# Tuning a minibinder against a DUF4126 domain-containing protein

The target is a DUF4126 domain-containing protein from Bacteroidota.

Target sequence: MIGFNKNMLGGLIGALVLNVVHSAAKRFDPEAPAVDEVGEEAMKKTVSAAGFKPPKGNALVAATFGADVASNAMLYTLIGYGGDKHRVLRGALLGTVVGLATLTIPEQAGLNAEPIKKTERTKLMTVTWYVIGGVAAALAIKALRKKTSF

Starting binder: DKEEEAEIAFIKSFTLVFQALQKAEELDEILDDDGDDGDDDDEEADELIEEIIELVEEAAEYQLEFRRKAA

This is the structural model for those sequences.
């Protein structure tokens, strides 16, 4: 399908790793961040602002999941464009930036950030999950190693 | 029921992500050996990339299933 972009495929792998870690933690730790709850509120408000009826139930879950994976994969794709040196450090730094943005932007946008800011531990987990995803994306891109067709 | 199905979907998604990473490592090894067997390596690399894409797509489907059933 999109076999010409190793950076994008690696970024997608990182986004899926992030999602696995987030899902596992959410099931077993009551203080784990629920980024999906913030994303669902954002999805409903964005769709309503565009003039459409917001999705409910499984449609909301699917739309939010798709937007979450796509946005994180696109951000993590950027790790590959900085060259070969320090790729893992770049992945960790990008993950940190994205994690911090996830903690700050929802409140600025008028969303309820409580699911990701319950405690200091919740905030640390949020950033950590995005760092884990960024490192995974960097490692996947490194392993793919073939120059992208961009 | 739903809890068991969610656990199965989670395990499948984890396994598929891990397999995609393993195939990416295999691709990296093949491309490092380019000078030995160029034409055959290109075909193997294309097949591995297609397999990685399929694994990733399948993992995403199971992750969505996990979210839906875990809610």
């Amino acid at each position: 399908m999109i076999g010409f972009n190793k950076n994008m495929l690696g970024g997608l792998i990182g986004a899926l790793v992030l999602n696995v870690v987030h899902s596992a933690a959410k099931r077993f730790d009551p203080e784990a961040p629920a980024v999906d709850e913030v994303g669902e509120e954002a999805m409903k408000k964005t769709v309503s602002a565009a003039g459409f009826k917001p999705p409910k139930g499984n449609a909301l879950v699917a739309a939010t999941f798709g937007a979450d994976v796509a946005s994180n994969a696109m951000l993590y794709t950027l790790i590959g464009y900085g060259g070969d040196k320090h790729r893992v450090l770049r992945g960790a730094l990008l993950g940190t930036v994205v994690g911090l943005a996830t903690l700050t932007i929802p409140e600025q946008a008028g969303l309820n950030a409580e699911p990701i800011k319950k405690t200091e531990r919740t905030k640390l987990m949020t950033v950590t999950w995005y760092v884990i995803g960024g490192v995974a994306a960097a490692l996947a891109i490194k392993a793919l190693r073939k120059k992208t067709s961009f | 029921d739903k809890e068991e199905e969610a656990e199965i979907a989670f395990i499948k998604s984890f396994t598929l992500v891990f397999q995609a990473l393993q195939k990416a490592e295999e691709l990296d090894e093949i491309l490092d050996d380019d000078g030995d067997d160029g034409d055959d390596d290109d075909e193997e690399a294309d097949e591995l990339i297609e397999e990685i894409i399929e694994l990733v797509e399948e993992a995403a489907e199971y992750q969505l299933e996990f979210r839906r059933k875990a809610a």

Every structure and binding outcome here is a prediction drawn from a modeled interface, not a measurement.

## 1. What does I52->M do for the binder?

Prediction: The variant ranks far better and becomes the parent sequence.

The starting binder cannot be placed reliably on the target. This one can, with M52 in helix 2 resting against target L144. Unbranched, flexible methionine may fit this hydrophobic spot more easily than isoleucine.

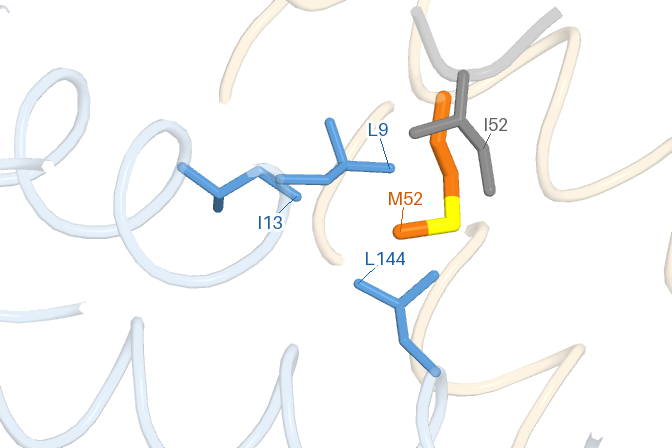
I52->M, with the old side chain in gray, the new one in orange and target L9, I13 and L144 in blue. Each close-up shows one of several predicted models, with close polar atoms joined by dashes; the description keeps to bonds found in a majority of the models.

## 2. How does F10->R + R67->P fare?

Prediction: It ranks far worse and is dropped.

In the parent, F10 in helix 1 lies against target S23 and A24. R67 in helix 2 hydrogen-bonds to target N19, touches F65 and forms a salt bridge with D68. The variant has no dependable binding mode. Losing the aromatic ring could be responsible, as could trading arginine's contacts for a helix-breaking proline.

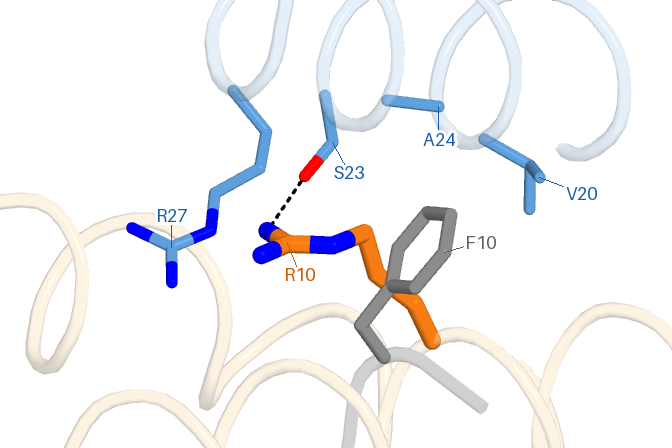
F10->R beside target V20, S23, A24 and R27.

## 3. What happens with E7->D?

Prediction: The ranking is essentially unchanged, and the parent keeps E7.

The shorter acid in helix 1 retains the salt bridge to target R27 but no longer nestles against it, and some packing elsewhere disappears. Either acid seems adequate here.

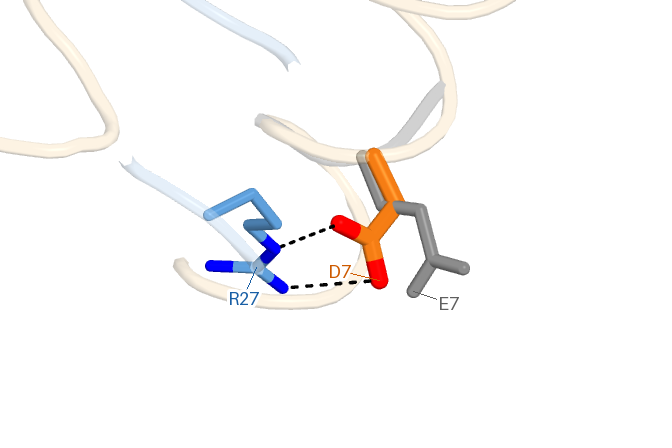
E7->D facing target R27.

## 4. Where does F14->I + R68->Q rank?

Prediction: About level with the parent sequence, which stays.

Isoleucine in helix 1 covers target V20, as phenylalanine does. Near the end of helix 2, Q68 keeps arginine's contacts with target N58 and V61 and adds a hydrogen bond to the N58 backbone. Neither the ring nor the positive charge appears essential.

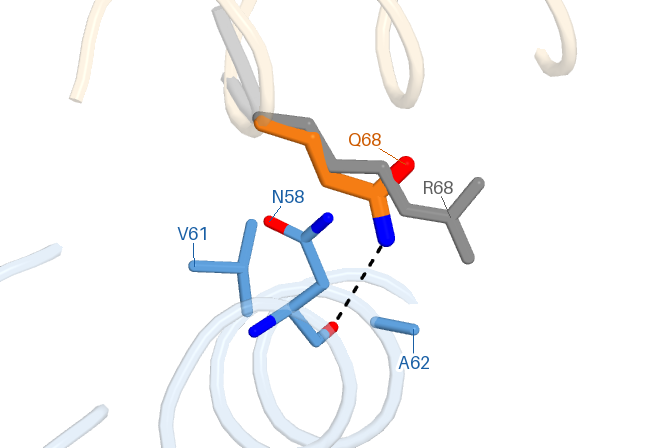
R68->Q near target N58, V61 and A62.

## 5. What is the effect of A24->V + V56->S?

Prediction: The pair ranks better, and both mutations are carried forward.

V24 in helix 1 keeps the contact with target A140 using a larger hydrophobic group. In helix 2, V56 sits against target L12, I13 and L16, whereas serine only grazes them and L9. Binder M52 gains target L9, while binder L21 and Q63 lose target I13 and V20, respectively. A snugger fit at position 24 might contribute, but neither mutation is tested alone.

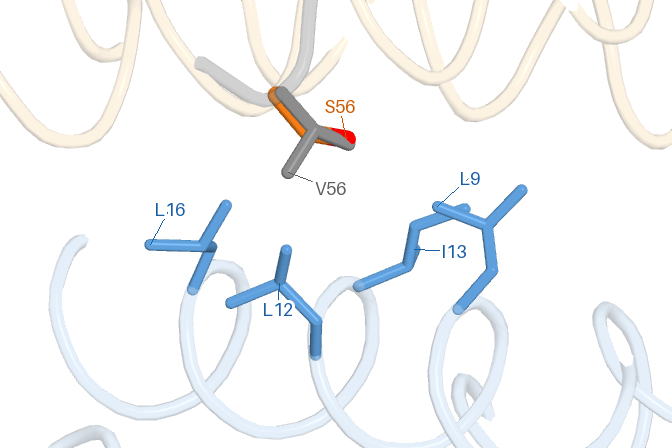
V56->S among target L9, L12, I13 and L16.

## 6. How does S56->V + A60->Q compare?

Prediction: It ranks about the same and is not adopted.

Valine restores contact with target L12, I13 and L16. One turn along helix 2, Q60 meets target L12 and L16 where alanine meets F65, and binder M52 loses target L9. Fuller coverage of this patch brings no evident net gain.

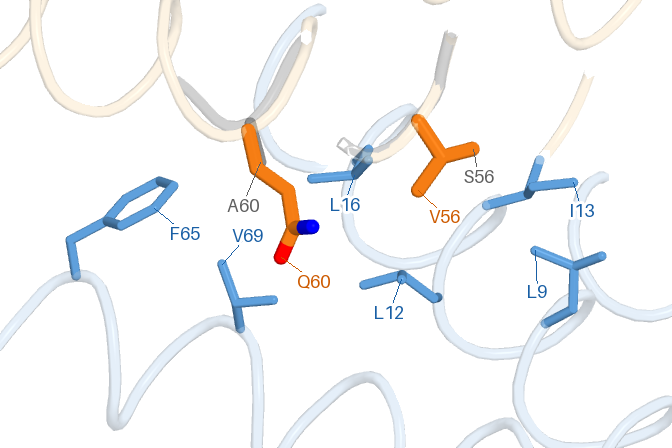
S56->V + A60->Q with target L9, L12, I13, L16, F65 and V69.

## 7. What comes of L27->R + D28->G + M52->H + R68->W?

Prediction: The set is predicted to be severely damaging, so the parent stands.

In the parent's helix 1, L27 touches target A143 and L144, while D28 forms salt bridges with target K142 and K146. Binder M52 and R68 meet target L9 and N58, respectively. The variant cannot be docked convincingly. Placing polar groups on hydrophobic surfaces and removing an acid beside lysines are plausible causes, though no mutation can be singled out.

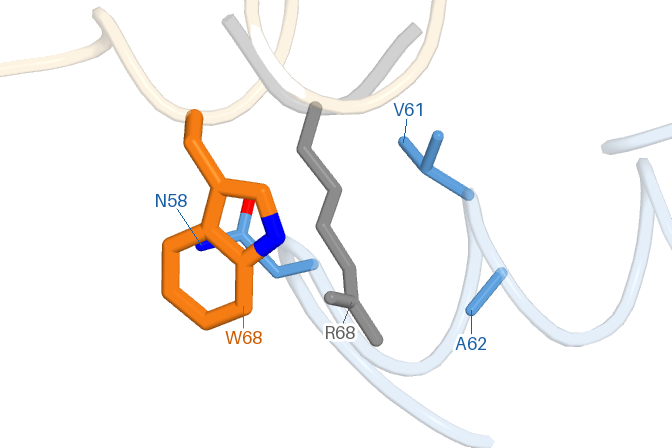
R68->W near target N58, V61 and A62.

## 8. What does D42->Q change?

Prediction: This variant ranks better and becomes the parent sequence.

Early in helix 2, aspartate only brushes target K147 and S149. Glutamine hydrogen-bonds to K147, suggesting that reach matters more here than negative charge. The gain comes even though binder D32 loses its salt bridge to target K146.

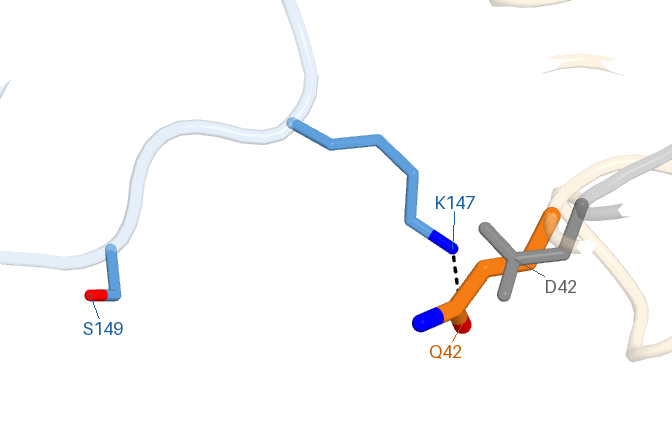
D42->Q beside target K147 and S149.

## 9. How does F14->L + F18->I + D41->V + E58->M fare?

Prediction: The combination is predicted to be advantageous, and all four are kept.

L14 preserves the contact with target V20. Binder positions 18, in helix 1, and 41 and 58, in helix 2, have no lasting target contact before or after. Binder R67 loses its hydrogen bond to target N19. These contacts do not explain the improvement.

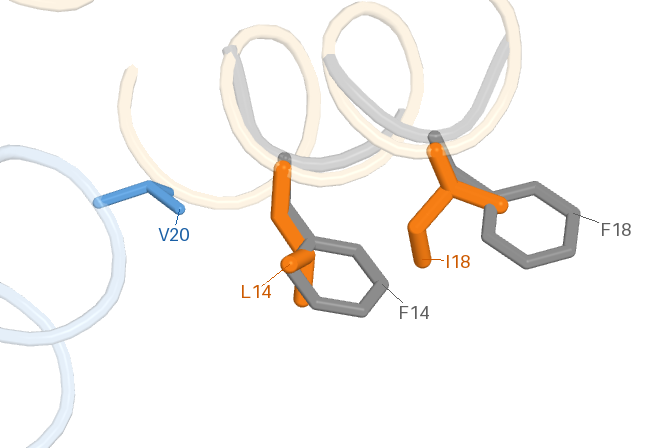
F14->L + F18->I with target V20.

## 10. Where does E7->D + I53->E land?

Prediction: It is predicted to be tolerated, ranking about level, and the parent stays.

D7 forms a salt bridge with target R27, which E7 hardly reaches in this parent. In helix 2, E53 keeps isoleucine's contact with target L9 but loses F150. Gains and losses, including shifts around target K147 and S149, may offset each other.

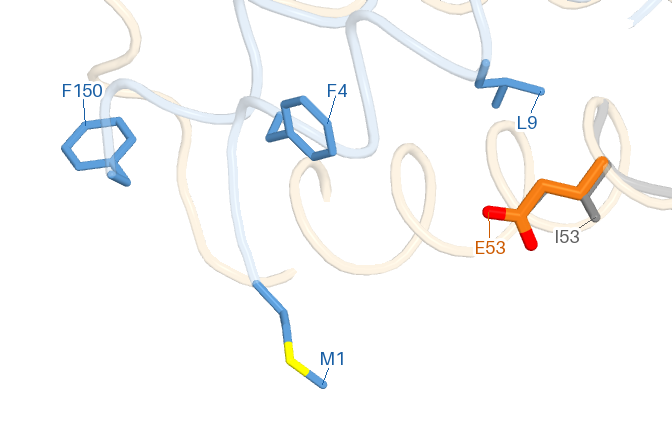
I53->E among target M1, F4, L9 and F150.

## 11. What follows from D37->G?

Prediction: The variant ranks worse, so D37 remains.

Neither residue at this loop position makes steady contact with the target, yet binder D33 loses its salt bridge to target K146. Glycine may loosen the loop, or the missing charge may reduce its attraction to the target's lysines.

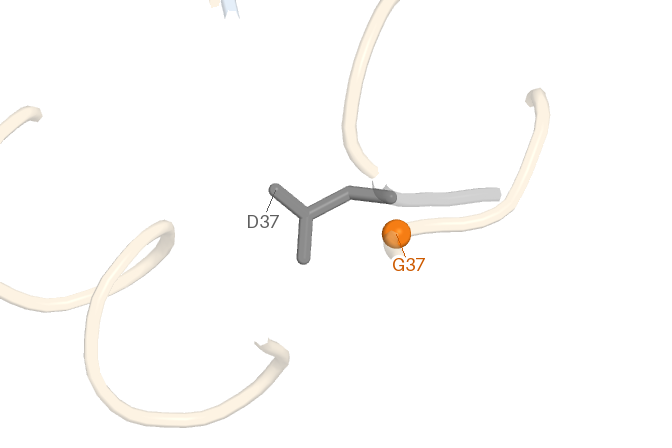
D37->G, with no target residue close enough to draw.

## 12. What is the effect of F66->D + R68->L?

Prediction: The pair ranks better and enters the parent sequence.

In helix 2, F66 leans on target S23 and R27. Aspartate instead hydrogen-bonds to S23 and forms a salt bridge with R27, a plausible match for this polar patch. L68 retains contact with target N58 and V61. Elsewhere, binder A6 gains a backbone hydrogen bond with target R27 and binder M52 regains target L144, while some contacts with the target's tail are lost. The two mutations' contributions cannot be separated.

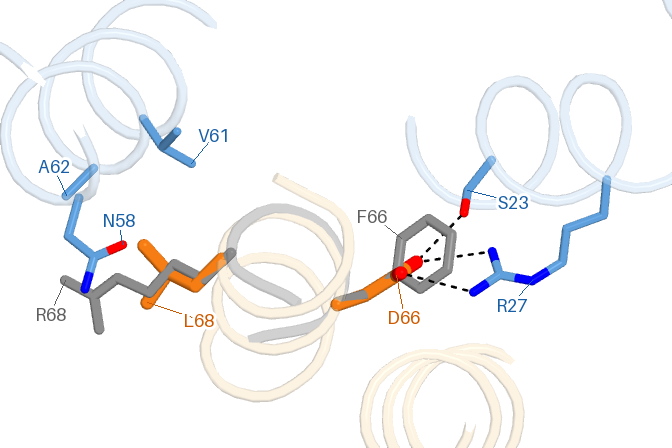
F66->D + R68->L with target S23, R27, N58, V61 and A62.

## 13. How does F10->I + A60->G compare?

Prediction: It ranks far below the parent and is discarded.

Binder F10 spans target V20, S23, A24 and R27, while A60 skims target L16 and F65. With both replaced, no reliable complex emerges. Isoleucine may cover too little of that surface, glycine may destabilize helix 2, or both.

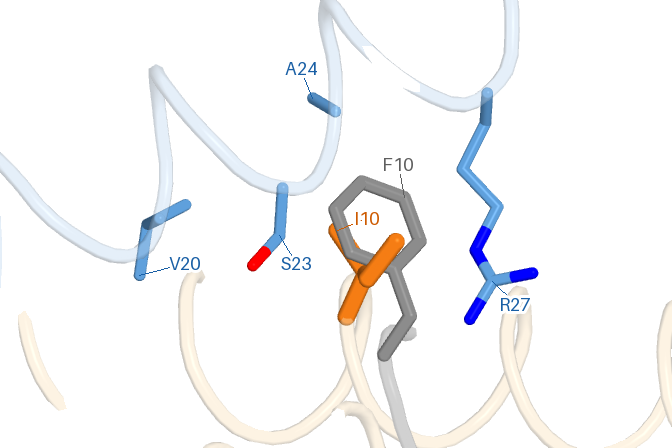
F10->I beside target V20, S23, A24 and R27.

## 14. What happens with Q63->K?

Prediction: The mutation is predicted to be severely damaging, and Q63 stays.

From helix 2, Q63 fits among target L16, N19 and F65, hydrogen-bonding to N19 and the L16 backbone. With lysine, the binder's placement becomes uncertain. Glutamine's neutral amide both donates and accepts hydrogen bonds. Lysine's side chain only donates, and probably brings a charge into a partly buried site.

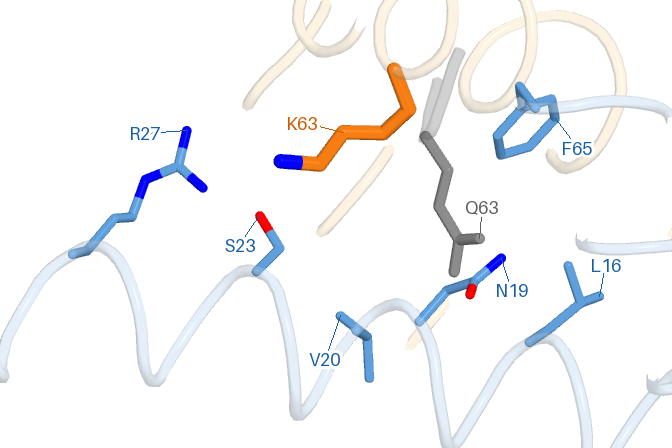
Q63->K laid onto the parent's pose, with target L16, N19, V20, S23, R27 and F65.

## 15. Where does L14->Y + A60->G rank?

Prediction: Far worse, leaving the parent unchanged.

In the parent, L14 rests on target V20 and A60 lightly touches target L16 and F65. The variant finds no convincing arrangement. Phenylalanine fits at position 14 in earlier parents, so ring size alone is an unlikely cause, though tyrosine's hydroxyl could matter. A60->G also appears in variant 13, making it a suspect, but it is never isolated.

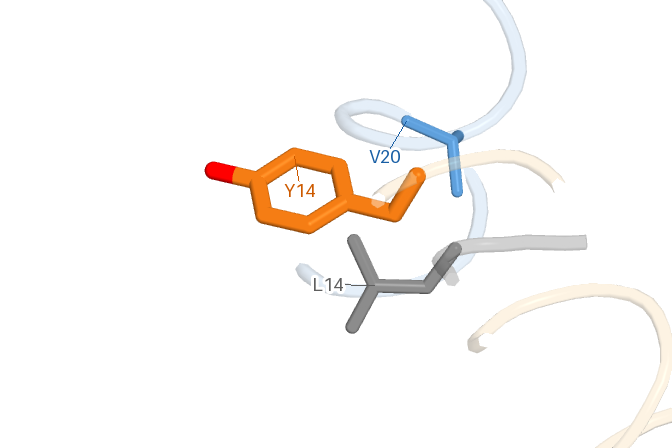
L14->Y laid onto the parent's pose beside target V20.

## 16. What comes of Q19->R + I53->E + S56->V + Q63->K?

Prediction: This set ranks far worse and is not kept.

No trustworthy binding mode remains. In the parent, Q19 in helix 1 has no stable target contact, I53 meets target L9 and F150, and S56 grazes the patch around target L12. I53->E and S56->V are each tolerated in earlier pairs. Q63->K, which removes the amide bonded to target L16 and N19, is severely damaging alone and is the likeliest cause.

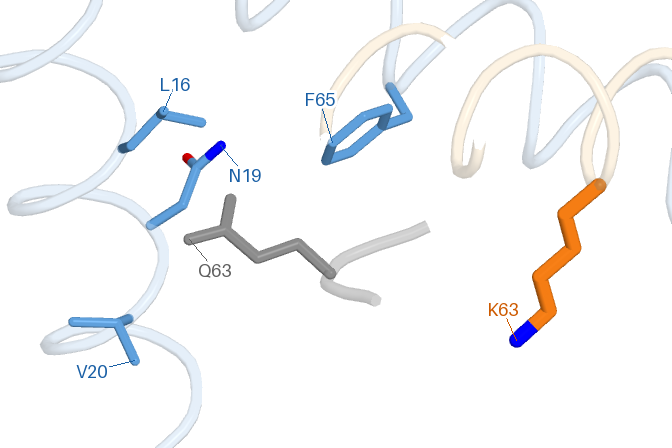
Q63->K laid onto the parent's pose, with target L16, N19, V20 and F65.

## What this target wants from a binder

The best design is variant 12, which ranks far better than the start and has a confidently predicted interface.

Final binder: DKEEEAEIAFIKSLTLVIQALQKVEELDEILDDDGDDGDDVQEEADELIEEMIELSEMAAEYQLEDRLKAA

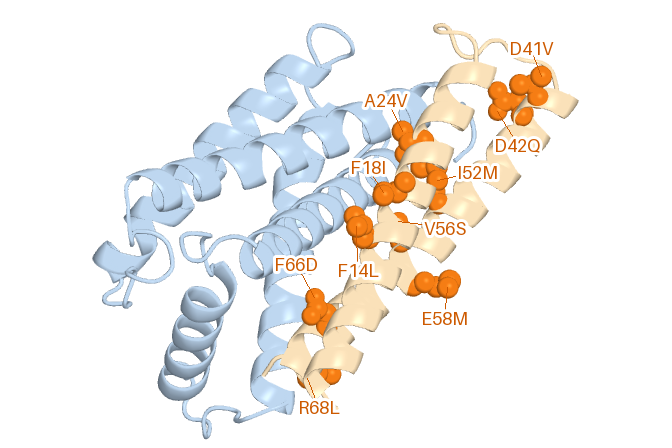
The final complex, with the target in pale blue, the binder in pale orange and side chains that differ from the start as orange spheres.

The predictions favor a hydrophobic face built from both binder helices. F10, L14, V17 and L21 cover the target helix around V17 and V20. Binder V24, L27, I49, M52 and I53 meet target L9, A140, A143, L144 and F150, with methionine strongly preferred over isoleucine at 52. Binder L64 and L68 extend this face to target V61, A62 and F65. Binder positions 14, 56 and 68 accept some variety.

Around that face, the predictions favor matched polar groups. These are an amide at binder 63 for target N19 and the L16 backbone, and glutamine at binder 42 for target K147. Acids at binder 7 and 66 pair with target R27, and those at 28, 33 and 46 with target K142, K146 and K147. Binder R67 pairs with target D68.

The predictions argue against lysine at binder 63 and glycine at 37. On evidence from combined mutations only, they also caution against replacing binder F10, putting glycine at 60 or proline at 67, removing the acid at 28, and making positions 27 and 52 polar.